# Designing an antibody against a DUF5615 protein

The target is a bacterial DUF5615 domain-containing protein: MKIIIDECLPKRITQFFPDDEVWTVPQIGLSGSTDKILLEELDIRNVEVFITIDGNIEYQQQFKNRVFGTIVIRAVSNHFSDLSHSKNALVEAVKNVSSGNVIRVSL

The starting antibody Fv, numbered sequentially along each chain: VH: QVQLVQSGAEVKKPGASVKVSCKASGYDDTTYILNWVRQAPGQGLEWMGNISTVNGRTNYNEKFKNRVTMTRDTSTSTVYMELSSLRSEDTAVYYCARIEALVLEYWGQGTLVTVSS VL: DIVMTQSPDSLAVSLGERATINCKSSQSLLSSRYNRNMLTWYQQKPGQPPKLLIYWASFRDSGVPDRFSGSGSGTDFTLTISSLQAEDVAVYYCQNHLTPPYTFGGGTKVEIK

The predicted pose of the binder on its target:
Amino acid sequence: MKIIIDECLPKRITQFFPDDEVWTVPQIGLSGSTDKILLEELDIRNVEVFITIDGNIEYQQQFKNRVFGTIVIRAVSNHFSDLSHSKNALVEAVKNVSSGNVIRVSL
Amino acid sequence: QVQLVQSGAEVKKPGASVKVSCKASGYDDTTYILNWVRQAPGQGLEWMGNISTVNGRTNYNEKFKNRVTMTRDTSTSTVYMELSSLRSEDTAVYYCARIEALVLEYWGQGTLVTVSS
Amino acid sequence: DIVMTQSPDSLAVSLGERATINCKSSQSLLSSRYNRNMLTWYQQKPGQPPKLLIYWASFRDSGVPDRFSGSGSGTDFTLTISSLQAEDVAVYYCQNHLTPPYTFGGGTKVEIK
């Protein structure tokens, strides 16, 4: 599965998906892109899952009708150790999300 | 764990150039954004610019734009910062730092550059 | 450029007492995309590189003691050390991470009184 992790999340989250093709936004050269450019590039590259944090409502509304499904992490902390406590929920959400849909994962 | 190792201290004369290297090593040795920050003796931190190791895109602080060049050697996972037309006020410790999660998280050990006549 | 202004320039605090450091930005640091304030706090001890303490104004980095907390939003931010320890003697910097240039505050030196 081709998974892209947003630049707001720690790179070590890639370790949760050892059997998938996983990259971060910086790793694919898209750091600092506008919302529109980022999400269009994810469509063009046939990304299957995008993982990000809960942002403003206008950003999240742009996940609809994309070729990828989106996982939104609602977190009180962006530490890898805290996120690792929700690893199973995050892995399960990635398996279940469909194109153009959003699954929210809480810590 | 990523470790950033910088080249050694340098002594330069005014008008010369210096090229400081920063090499990433460790298990997670992949592409990223590398920032350069300097600190003159007894002074605060000053952001100089950054470079993407994926596509070579740079952002320079306007203060240094005409004197700084950042480059990457993809074959050695090494980034270079070159500062030209050195002046005594360029005497500083130069740090490289890797951005993770939109913050600077991993810092090199620093490279002292001394500019004296 | 976003100007970052720290106050005070230095402060002396008794062991176990509260230390409060202020940082003010010339423009809002709120990211419209992430709804997070892109303000970072660093600790720096002599001869060492800066160490990340707080990111996004209020999120502690891994391994940072609970006595460190960040607060504030928009243009006004505060770093608080709730019970100062001997190892907390350092210079503290805030940094804008919203837009380049990613400017730093002038630093605040914290000493034991």
């Amino acid at each position: 599965m081709k998974i892209i992790i947003d630049e707001c999340l720690p790179k070590r989250i890639t370790q949760f998906f050892p059997d998938d093709e996983v990259w971060t936004v910086p790793q694919i050269g898209l750091s600092g892109s506008t919302d529109k450019i980022l999400l269009e590039e994810l469509d063009i590259r046939n990304v299957e899952v995008f993982i990000t944090i809960d942002g403003n409502i206008e950003y999240q509304q742009q996940f609809k009708n994309r070729v990828f499904g989106t996982i939104v992490i609602r977190a009180v902390s962006n530490h890898f150790s805290d996120l690792s406590h929700s690893k199973n929920a995050l892995v399960e959400a990635v398996k279940n999300v469909s194109s153009g849909n959003v699954i929210r994962v809480s810590l | 764990q990523v470790q950033l190792v910088q080249s050694g201290a340098e002594v330069k004369k005014p008008g010369a150039s210096v090229k400081v290297s920063c090499k990433a090593s460790g298990y997670d040795d992949t592409t990223y954004i590398l920032n350069w920050v300097r600190q003159a003796p007894g002074q605060g931190l000053e952001w100089m610019g950054n470079i993407s190791t994926v596509n070579g895109r740079t952002n320079y602080n306007e203060k240094f734009k005409n004197r700084v060049t950042m480059t990457r050697d993809t074959s050695t996972s090494t980034v270079y910062m070159e500062l030209s037309s050195l002046r005594s006020e360029d005497t500083a410790v130069y740090y490289c730092a890797r951005i993770e999660a939109l913050v600077l998280e991993y810092w090199g050990q620093g490279t002292l550059v001394t500019v004296s006549s | 450029d976003i100007v970052m202004t720290q106050s005070p320039d230095s402060l002396a605090v008794s062991l176990g007492e509260r230390a409060t450091i202020n940082c003010k930005s010339s423009q809002s640091l709120l990211s419209s995309r992430y709804n997070r304030n892109m303000l970072t706090w660093y600790q720096q001890k002599p001869g060492q590189p800066p160490k990340l303490l707080i990111y996004w104004a209020s999120f502690r980095d891994s391994g940072v003691p609970d006595r460190f907390s960040g607060s504030g939003s928009g243009t006004d931010f505060t770093l608080t050390i709730s019970s100062l320890q001997a190892e907390d003697v350092a210079v503290y910097y805030c940094q804008n991470h919203l837009t380049p240039p990613y400017t730093f505050g002038g630093g605040t030196k914290v000493e034991i009184k």

All structures and outcomes here come from computation, not from experiment.

## Trial 1: asparagine in place of light-chain Arg33, leucine in place of light-chain Phe59

Problem: What follows when CDR-L1 gives up a positive charge and CDR-L2 an aromatic ring?

Solution: Predicted binding is greatly reduced. Arg33 forms salt bridges with target Glu7 and Asp35, while Phe59 rests against target Ser77. Losing the charge pairing may matter, but the variant cannot be placed reliably enough to tell.

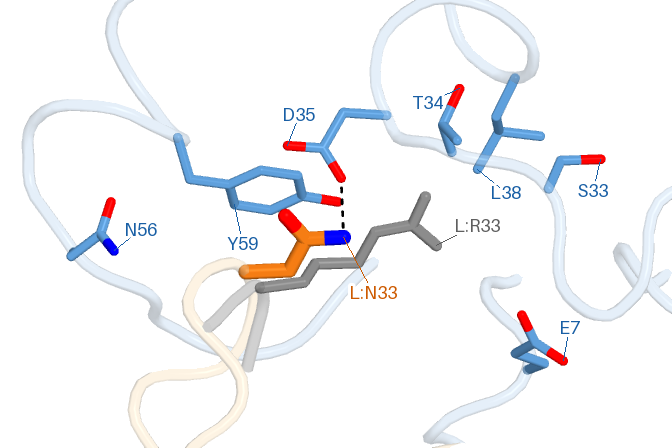
Asparagine (orange) in place of light-chain Arg33 (gray), with target residues including Glu7, Asp35 and Tyr59 (blue). Each close-up shows one of several predicted models, with close polar atoms joined by dashes; only those that persist from model to model count as bonds in the text.

## Trial 2: tyrosine in place of heavy-chain Glu100, valine in place of light-chain Arg36

Problem: How do uncharged side chains fare at these charged CDR-H3 and CDR-L1 positions?

Solution: The variant ranks lower. Tyrosine keeps contact with target Pro10 but loses glutamate's hydrogen bond to the target Lys11 backbone. Valine retains neither arginine's packing on target Ile53 nor its bond to the target Asp54 backbone. Either replacement could be responsible.

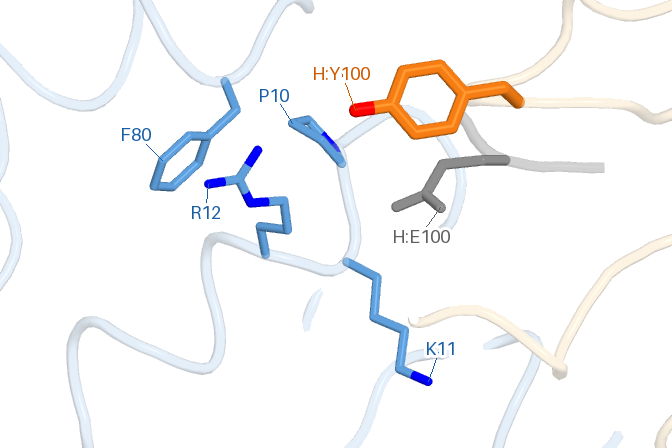
Tyrosine in place of heavy-chain Glu100, with target Pro10 and Lys11.

## Trial 3: methionine in place of heavy-chain Ala101, isoleucine in place of heavy-chain Leu102

Problem: Does reshaping this nonpolar stretch of CDR-H3 matter?

Solution: Predicted binding is essentially unchanged. Alanine touches only target Leu9, whereas methionine also reaches Cys8 and Pro10. Position 102, however, loses its backbone hydrogen bond to target Glu7, so gain and loss may cancel.

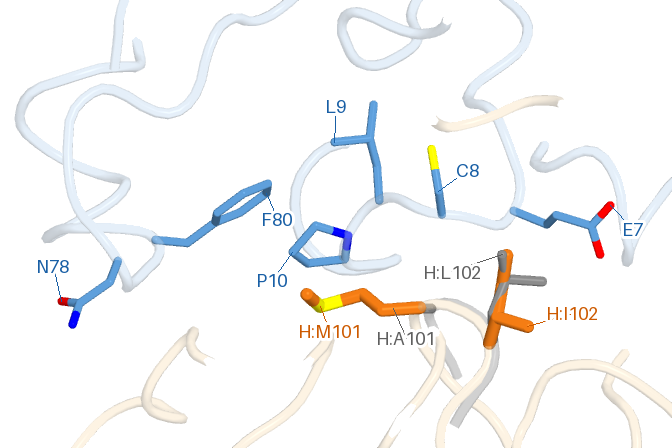
Methionine and isoleucine in place of heavy-chain Ala101 and Leu102, with target Glu7 through Pro10.

## Trial 4: glutamine in place of light-chain Trp56, serine in place of light-chain Arg60

Problem: What do smaller polar residues do in CDR-L2?

Solution: This design is predicted to bind worse. Tryptophan lies against target Cys8, Ile53 and Asn78, and the Arg60 backbone hydrogen-bonds to target His79. Glutamine probably cannot cover the same surface, although the new arrangement is uncertain.

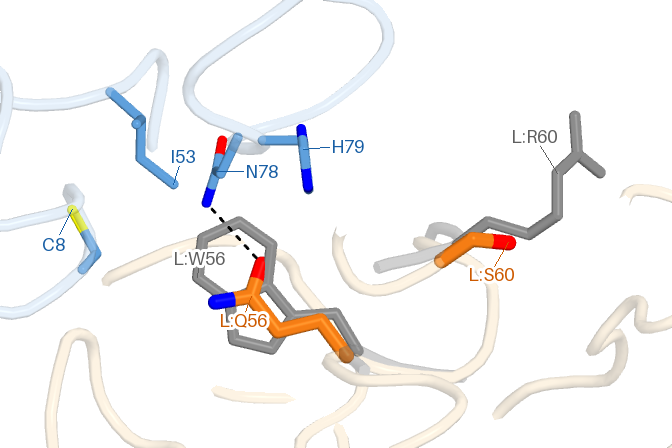
Glutamine and serine in place of light-chain Trp56 and Arg60, with target Cys8, Ile53, Asn78 and His79.

## Trial 5: tyrosine in place of light-chain Arg33, phenylalanine in place of light-chain Tyr55

Problem: What if CDR-L1 gains a ring and the framework sheds a hydroxyl?

Solution: The pair underperforms in silico. Tyr33 still meets target Asp35 and Tyr59, but without arginine's salt bridges or hydrogen bonds. Phe55 only grazes target Asn78, losing the hydrogen bond to its backbone. Packing alone seems a poor substitute for these polar interactions.

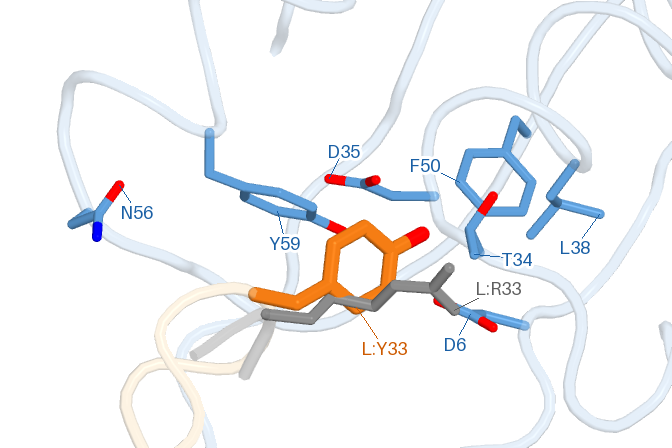
Tyrosine in place of light-chain Arg33, with target Asp35 and Tyr59.

## Trial 6: glutamine in place of heavy-chain Asp28, lysine in place of light-chain Arg36

Problem: Suppose CDR-H1 loses an acid while CDR-L1 swaps one base for another: what changes?

Solution: The ranking hardly moves. Gln28 gives up the salt bridge to target Lys11, and Lys36 leaves target Ile53 and only brushes Asp54. Light-chain Arg60 gains contact with target His79, so the losses may be minor or offset.

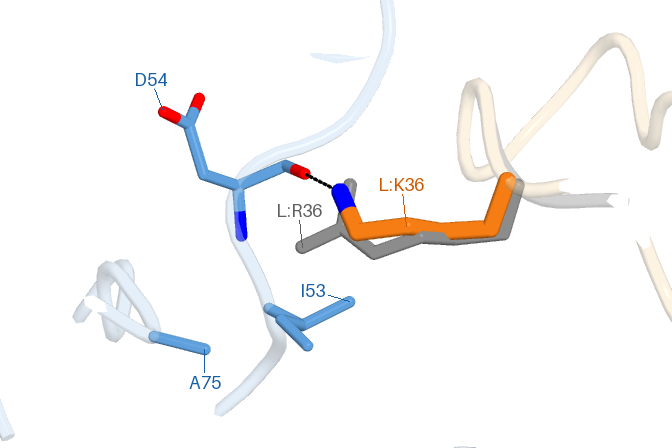
Lysine in place of light-chain Arg36, with target Ile53 and Asp54.

## Trial 7: valine in place of heavy-chain Ile99, isoleucine in place of heavy-chain Ala101

Problem: What comes of shrinking one CDR-H3 side chain and enlarging another?

Solution: Predicted binding is improved, and both replacements enter the incumbent, the best design so far. Ile101 spans target Cys8, Leu9 and Pro10, where alanine reaches only Leu9. Broader nonpolar packing is a plausible reason. Position 99 makes no lasting contact either way, but could act indirectly.

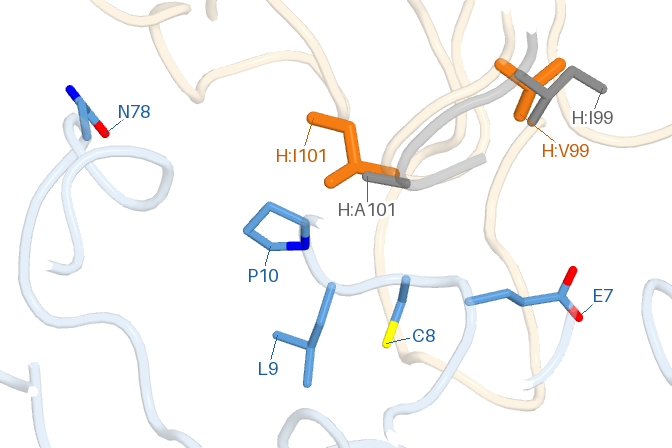
Valine and isoleucine in place of heavy-chain Ile99 and Ala101, with target Cys8, Leu9 and Pro10.

## Trial 8: alanine in place of heavy-chain Asp28, phenylalanine in place of light-chain Ser62

Problem: How does the new incumbent take nonpolar residues in CDR-H1 and CDR-L2?

Solution: The variant ranks about level. The salt bridge to target Lys11 disappears, though heavy-chain Asp29 now touches that lysine. Where serine skims target Ser81, Phe62 hydrogen-bonds to target His79 through its backbone, which needs no ring.

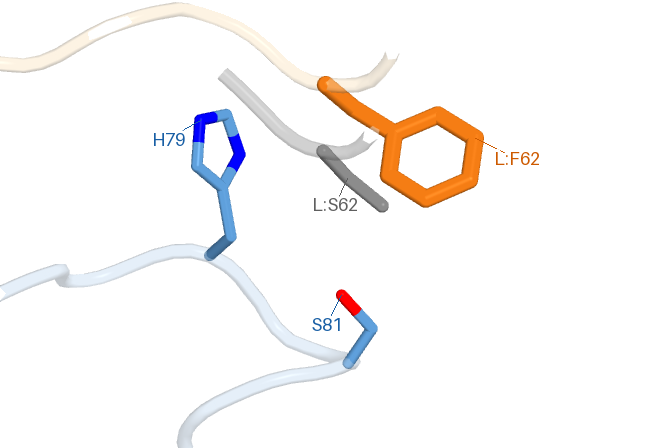
Phenylalanine in place of light-chain Ser62, with target His79 and Ser81.

## Trial 9: leucine in place of light-chain Tyr34, tryptophan in place of light-chain Tyr55

Problem: Can other hydrophobic residues stand in for these CDR-L1 and framework tyrosines?

Solution: The design ranks far lower. Leu34 keeps packing against target Cys8 and Ile53 but loses tyrosine's contact and hydrogen bond with Asp6. That loss may outweigh the gains, including Trp55 touching target Phe80, though the bulky tryptophan could itself be costly.

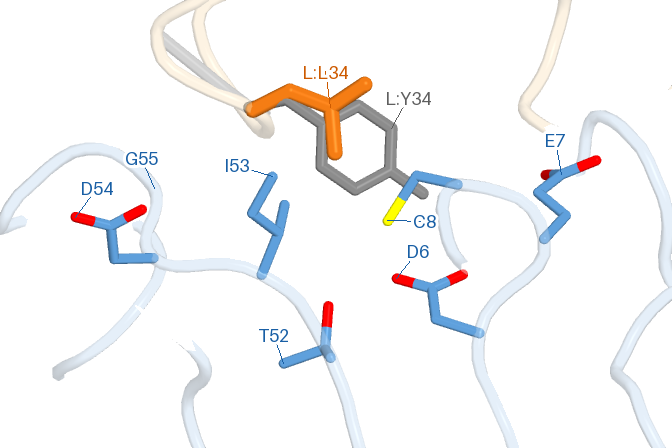
Leucine in place of light-chain Tyr34, with target Asp6, Cys8 and Ile53.

## Trial 10: leucine in place of light-chain Tyr55, glutamate in place of light-chain Trp56

Problem: What happens without the neighbouring rings where the framework meets CDR-L2?

Solution: Predicted binding is sharply reduced. In the incumbent, Trp56 covers target Cys8 and Ile53, while Tyr55 has no stable contact. A carboxylate probably suits that nonpolar patch poorly, but no trustworthy model of the complex emerges.

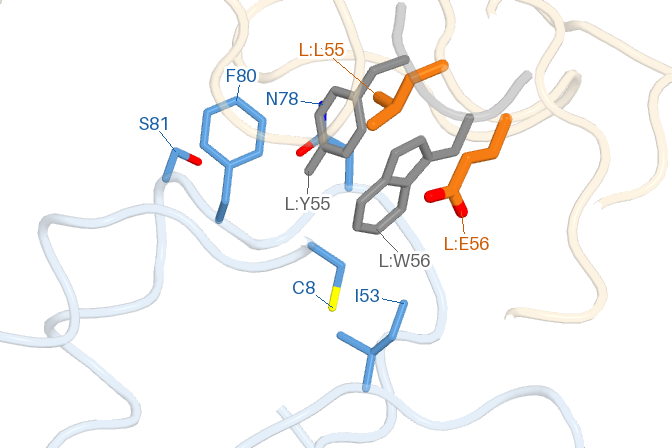
Leucine and glutamate in place of light-chain Tyr55 and Trp56, with target Cys8, Ile53 and Asn78.

## Trial 11: asparagine in place of both heavy-chain Tyr32 and light-chain Tyr34

Problem: How do short amides compare with tyrosines in CDR-H1 and CDR-L1?

Solution: The variant is predicted to bind much worse. Heavy-chain Tyr32 leans on target Lys11, and light-chain Tyr34 engages target Asp6, Cys8 and Ile53. Asparagine can hydrogen-bond but may lack the reach and surface. Its own contacts remain unresolved.

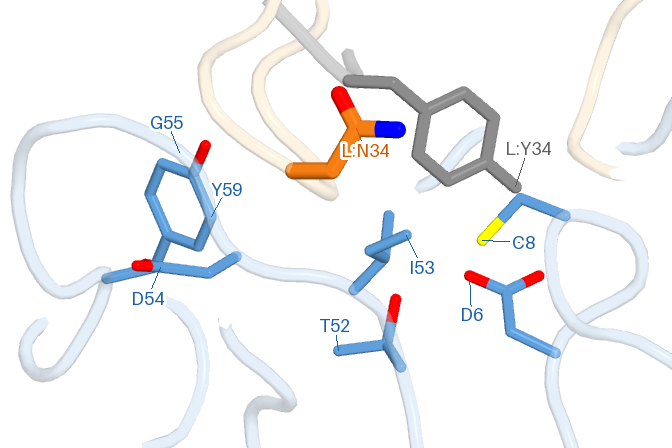
Asparagine in place of light-chain Tyr34, with target Asp6, Cys8 and Ile53.

## Trial 12: serine in place of heavy-chain Thr30, alanine in place of light-chain Arg33

Problem: What does trimming these CDR-H1 and CDR-L1 side chains do?

Solution: It reduces predicted binding. Ala33 touches only target Tyr59, and the salt bridges to target Glu7 and Asp35 vanish, as does the one from light-chain Arg36 to target Asp54. Position 30 loses merely a glancing contact with target Lys11, making alanine the likelier cause.

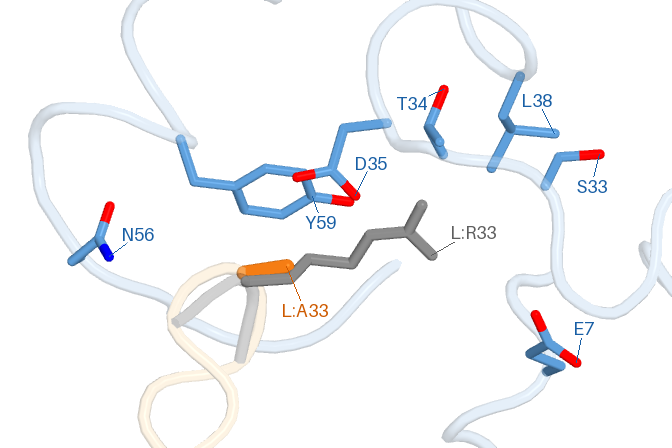
Alanine in place of light-chain Arg33, with target Glu7, Asp35 and Tyr59.

## Trial 13: isoleucine in place of heavy-chain Leu102, histidine in place of light-chain Tyr55

Problem: Where do altered CDR-H3 branching and a smaller framework ring leave the design?

Solution: It underperforms the incumbent in silico. Ile102 keeps target Glu7 but loses Cys8, and His55 scarcely reaches target Phe80. Lost packing may contribute, although isoleucine retains Cys8 in trial 3, so its fit seems to depend on its neighbours.

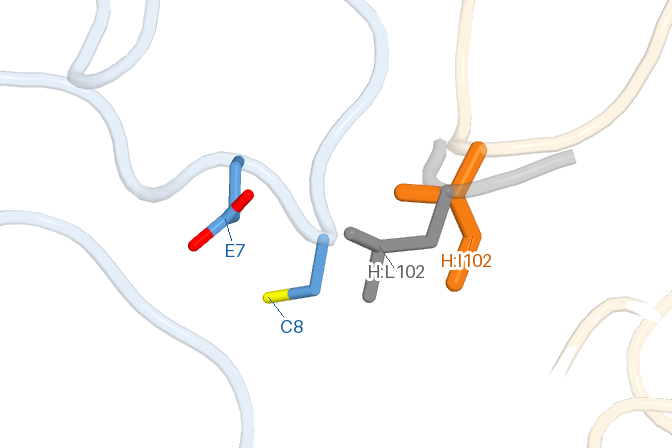
Isoleucine in place of heavy-chain Leu102, with target Glu7 and Cys8.

## Trial 14: glutamate in place of heavy-chain Ser52, asparagine in place of light-chain Ser31

Problem: Do longer polar side chains in CDR-H2 and CDR-L1 make a difference?

Solution: This variant ranks higher and becomes the incumbent. Neither serine contacts the target consistently, nor does Asn31, and Glu52 only grazes target Ser31. Elsewhere, light-chain Ser62 gains packing on target His79, while light-chain Arg36 loses its bond to the target Asp54 backbone. These contacts do not clearly explain the improvement.

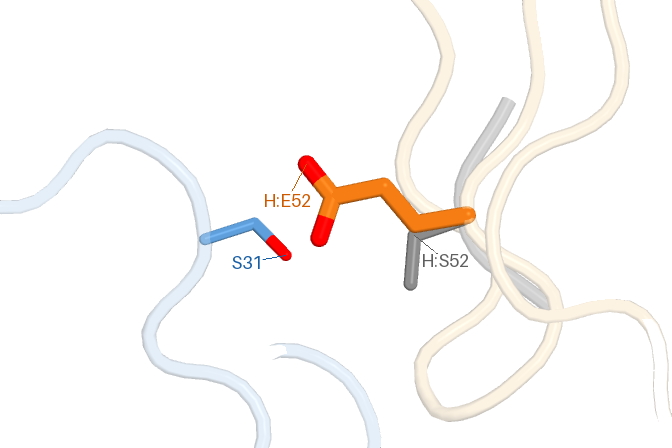
Glutamate in place of heavy-chain Ser52, with target Ser31.

## Trial 15: alanine in place of heavy-chain Ile101, serine in place of light-chain Asn31

Problem: What if these CDR-H3 and CDR-L1 positions return to their starting residues?

Solution: Predicted binding is reduced, so the incumbent stays. Alanine touches target Leu9, Pro10 and Asn78 but misses Cys8, while position 31 still has no persistent contact. This fits a role for isoleucine's packing without isolating it.

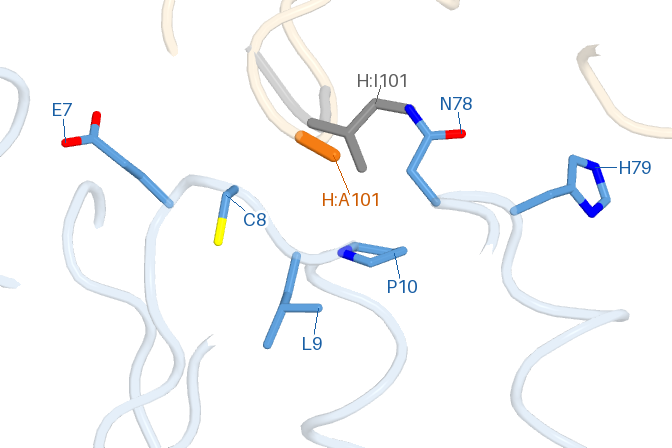
Alanine in place of heavy-chain Ile101, with target Cys8, Leu9, Pro10 and Asn78.

## Trial 16: tryptophan in place of light-chain Phe59, asparagine in place of light-chain Asp61

Problem: How does CDR-L2 respond to a larger ring and a neutralized acid?

Solution: Predicted binding stays about the same. Trp59 trades target Val76 for Ile53, Ala75, Asn78, His79 and Phe80, and position 61 loses a faint touch on target His79. Light-chain Tyr55 and Trp56 lose interactions with target Asn78, perhaps offsetting the wider packing.

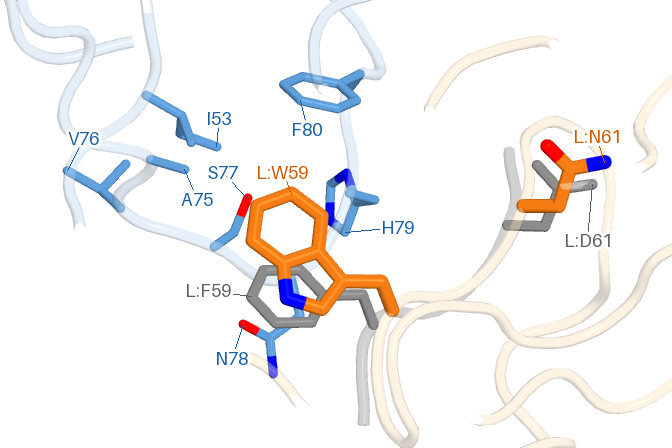
Tryptophan and asparagine in place of light-chain Phe59 and Asp61, with target Ile53 and Ala75 through Phe80.

## The resulting design

The overall best comes from trial 14: VH: QVQLVQSGAEVKKPGASVKVSCKASGYDDTTYILNWVRQAPGQGLEWMGNIETVNGRTNYNEKFKNRVTMTRDTSTSTVYMELSSLRSEDTAVYYCARVEILVLEYWGQGTLVTVSS VL: DIVMTQSPDSLAVSLGERATINCKSSQSLLNSRYNRNMLTWYQQKPGQPPKLLIYWASFRDSGVPDRFSGSGSGTDFTLTISSLQAEDVAVYYCQNHLTPPYTFGGGTKVEIK

It carries heavy-chain Glu52, Val99 and Ile101 with light-chain Asn31. It is predicted to bind far better than the start, and its modelled interface is moderately confident.

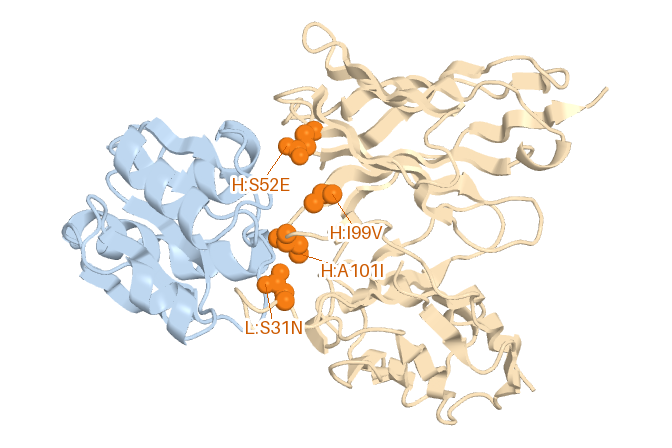
The whole final complex, with the target pale blue, the binder pale orange and the changed side chains as orange spheres.

## What the predictions favor

In the light chain, the predictions favor a long, positive Arg33 for target Glu7 and Asp35, and a Tyr34 that both packs and hydrogen-bonds to target Asp6. They also favor the broad ring of Trp56 over target Cys8 and Ile53.

In the heavy chain, they favor nonpolar Ile101 and Leu102 along target Glu7 through Pro10, with Glu100 bonding to the target Lys11 backbone. Heavy-chain Glu52 and Val99 and light-chain Asn31 accompany improvements without clear contact roles. Because replacements come in pairs, each individual preference is an inference.

The predictions argue against removing the charge at light-chain position 33 or the rings at 34 and 56. Heavy-chain Asp28 appears dispensable, and extra bulk at light-chain position 59 or 62 brings no evident benefit.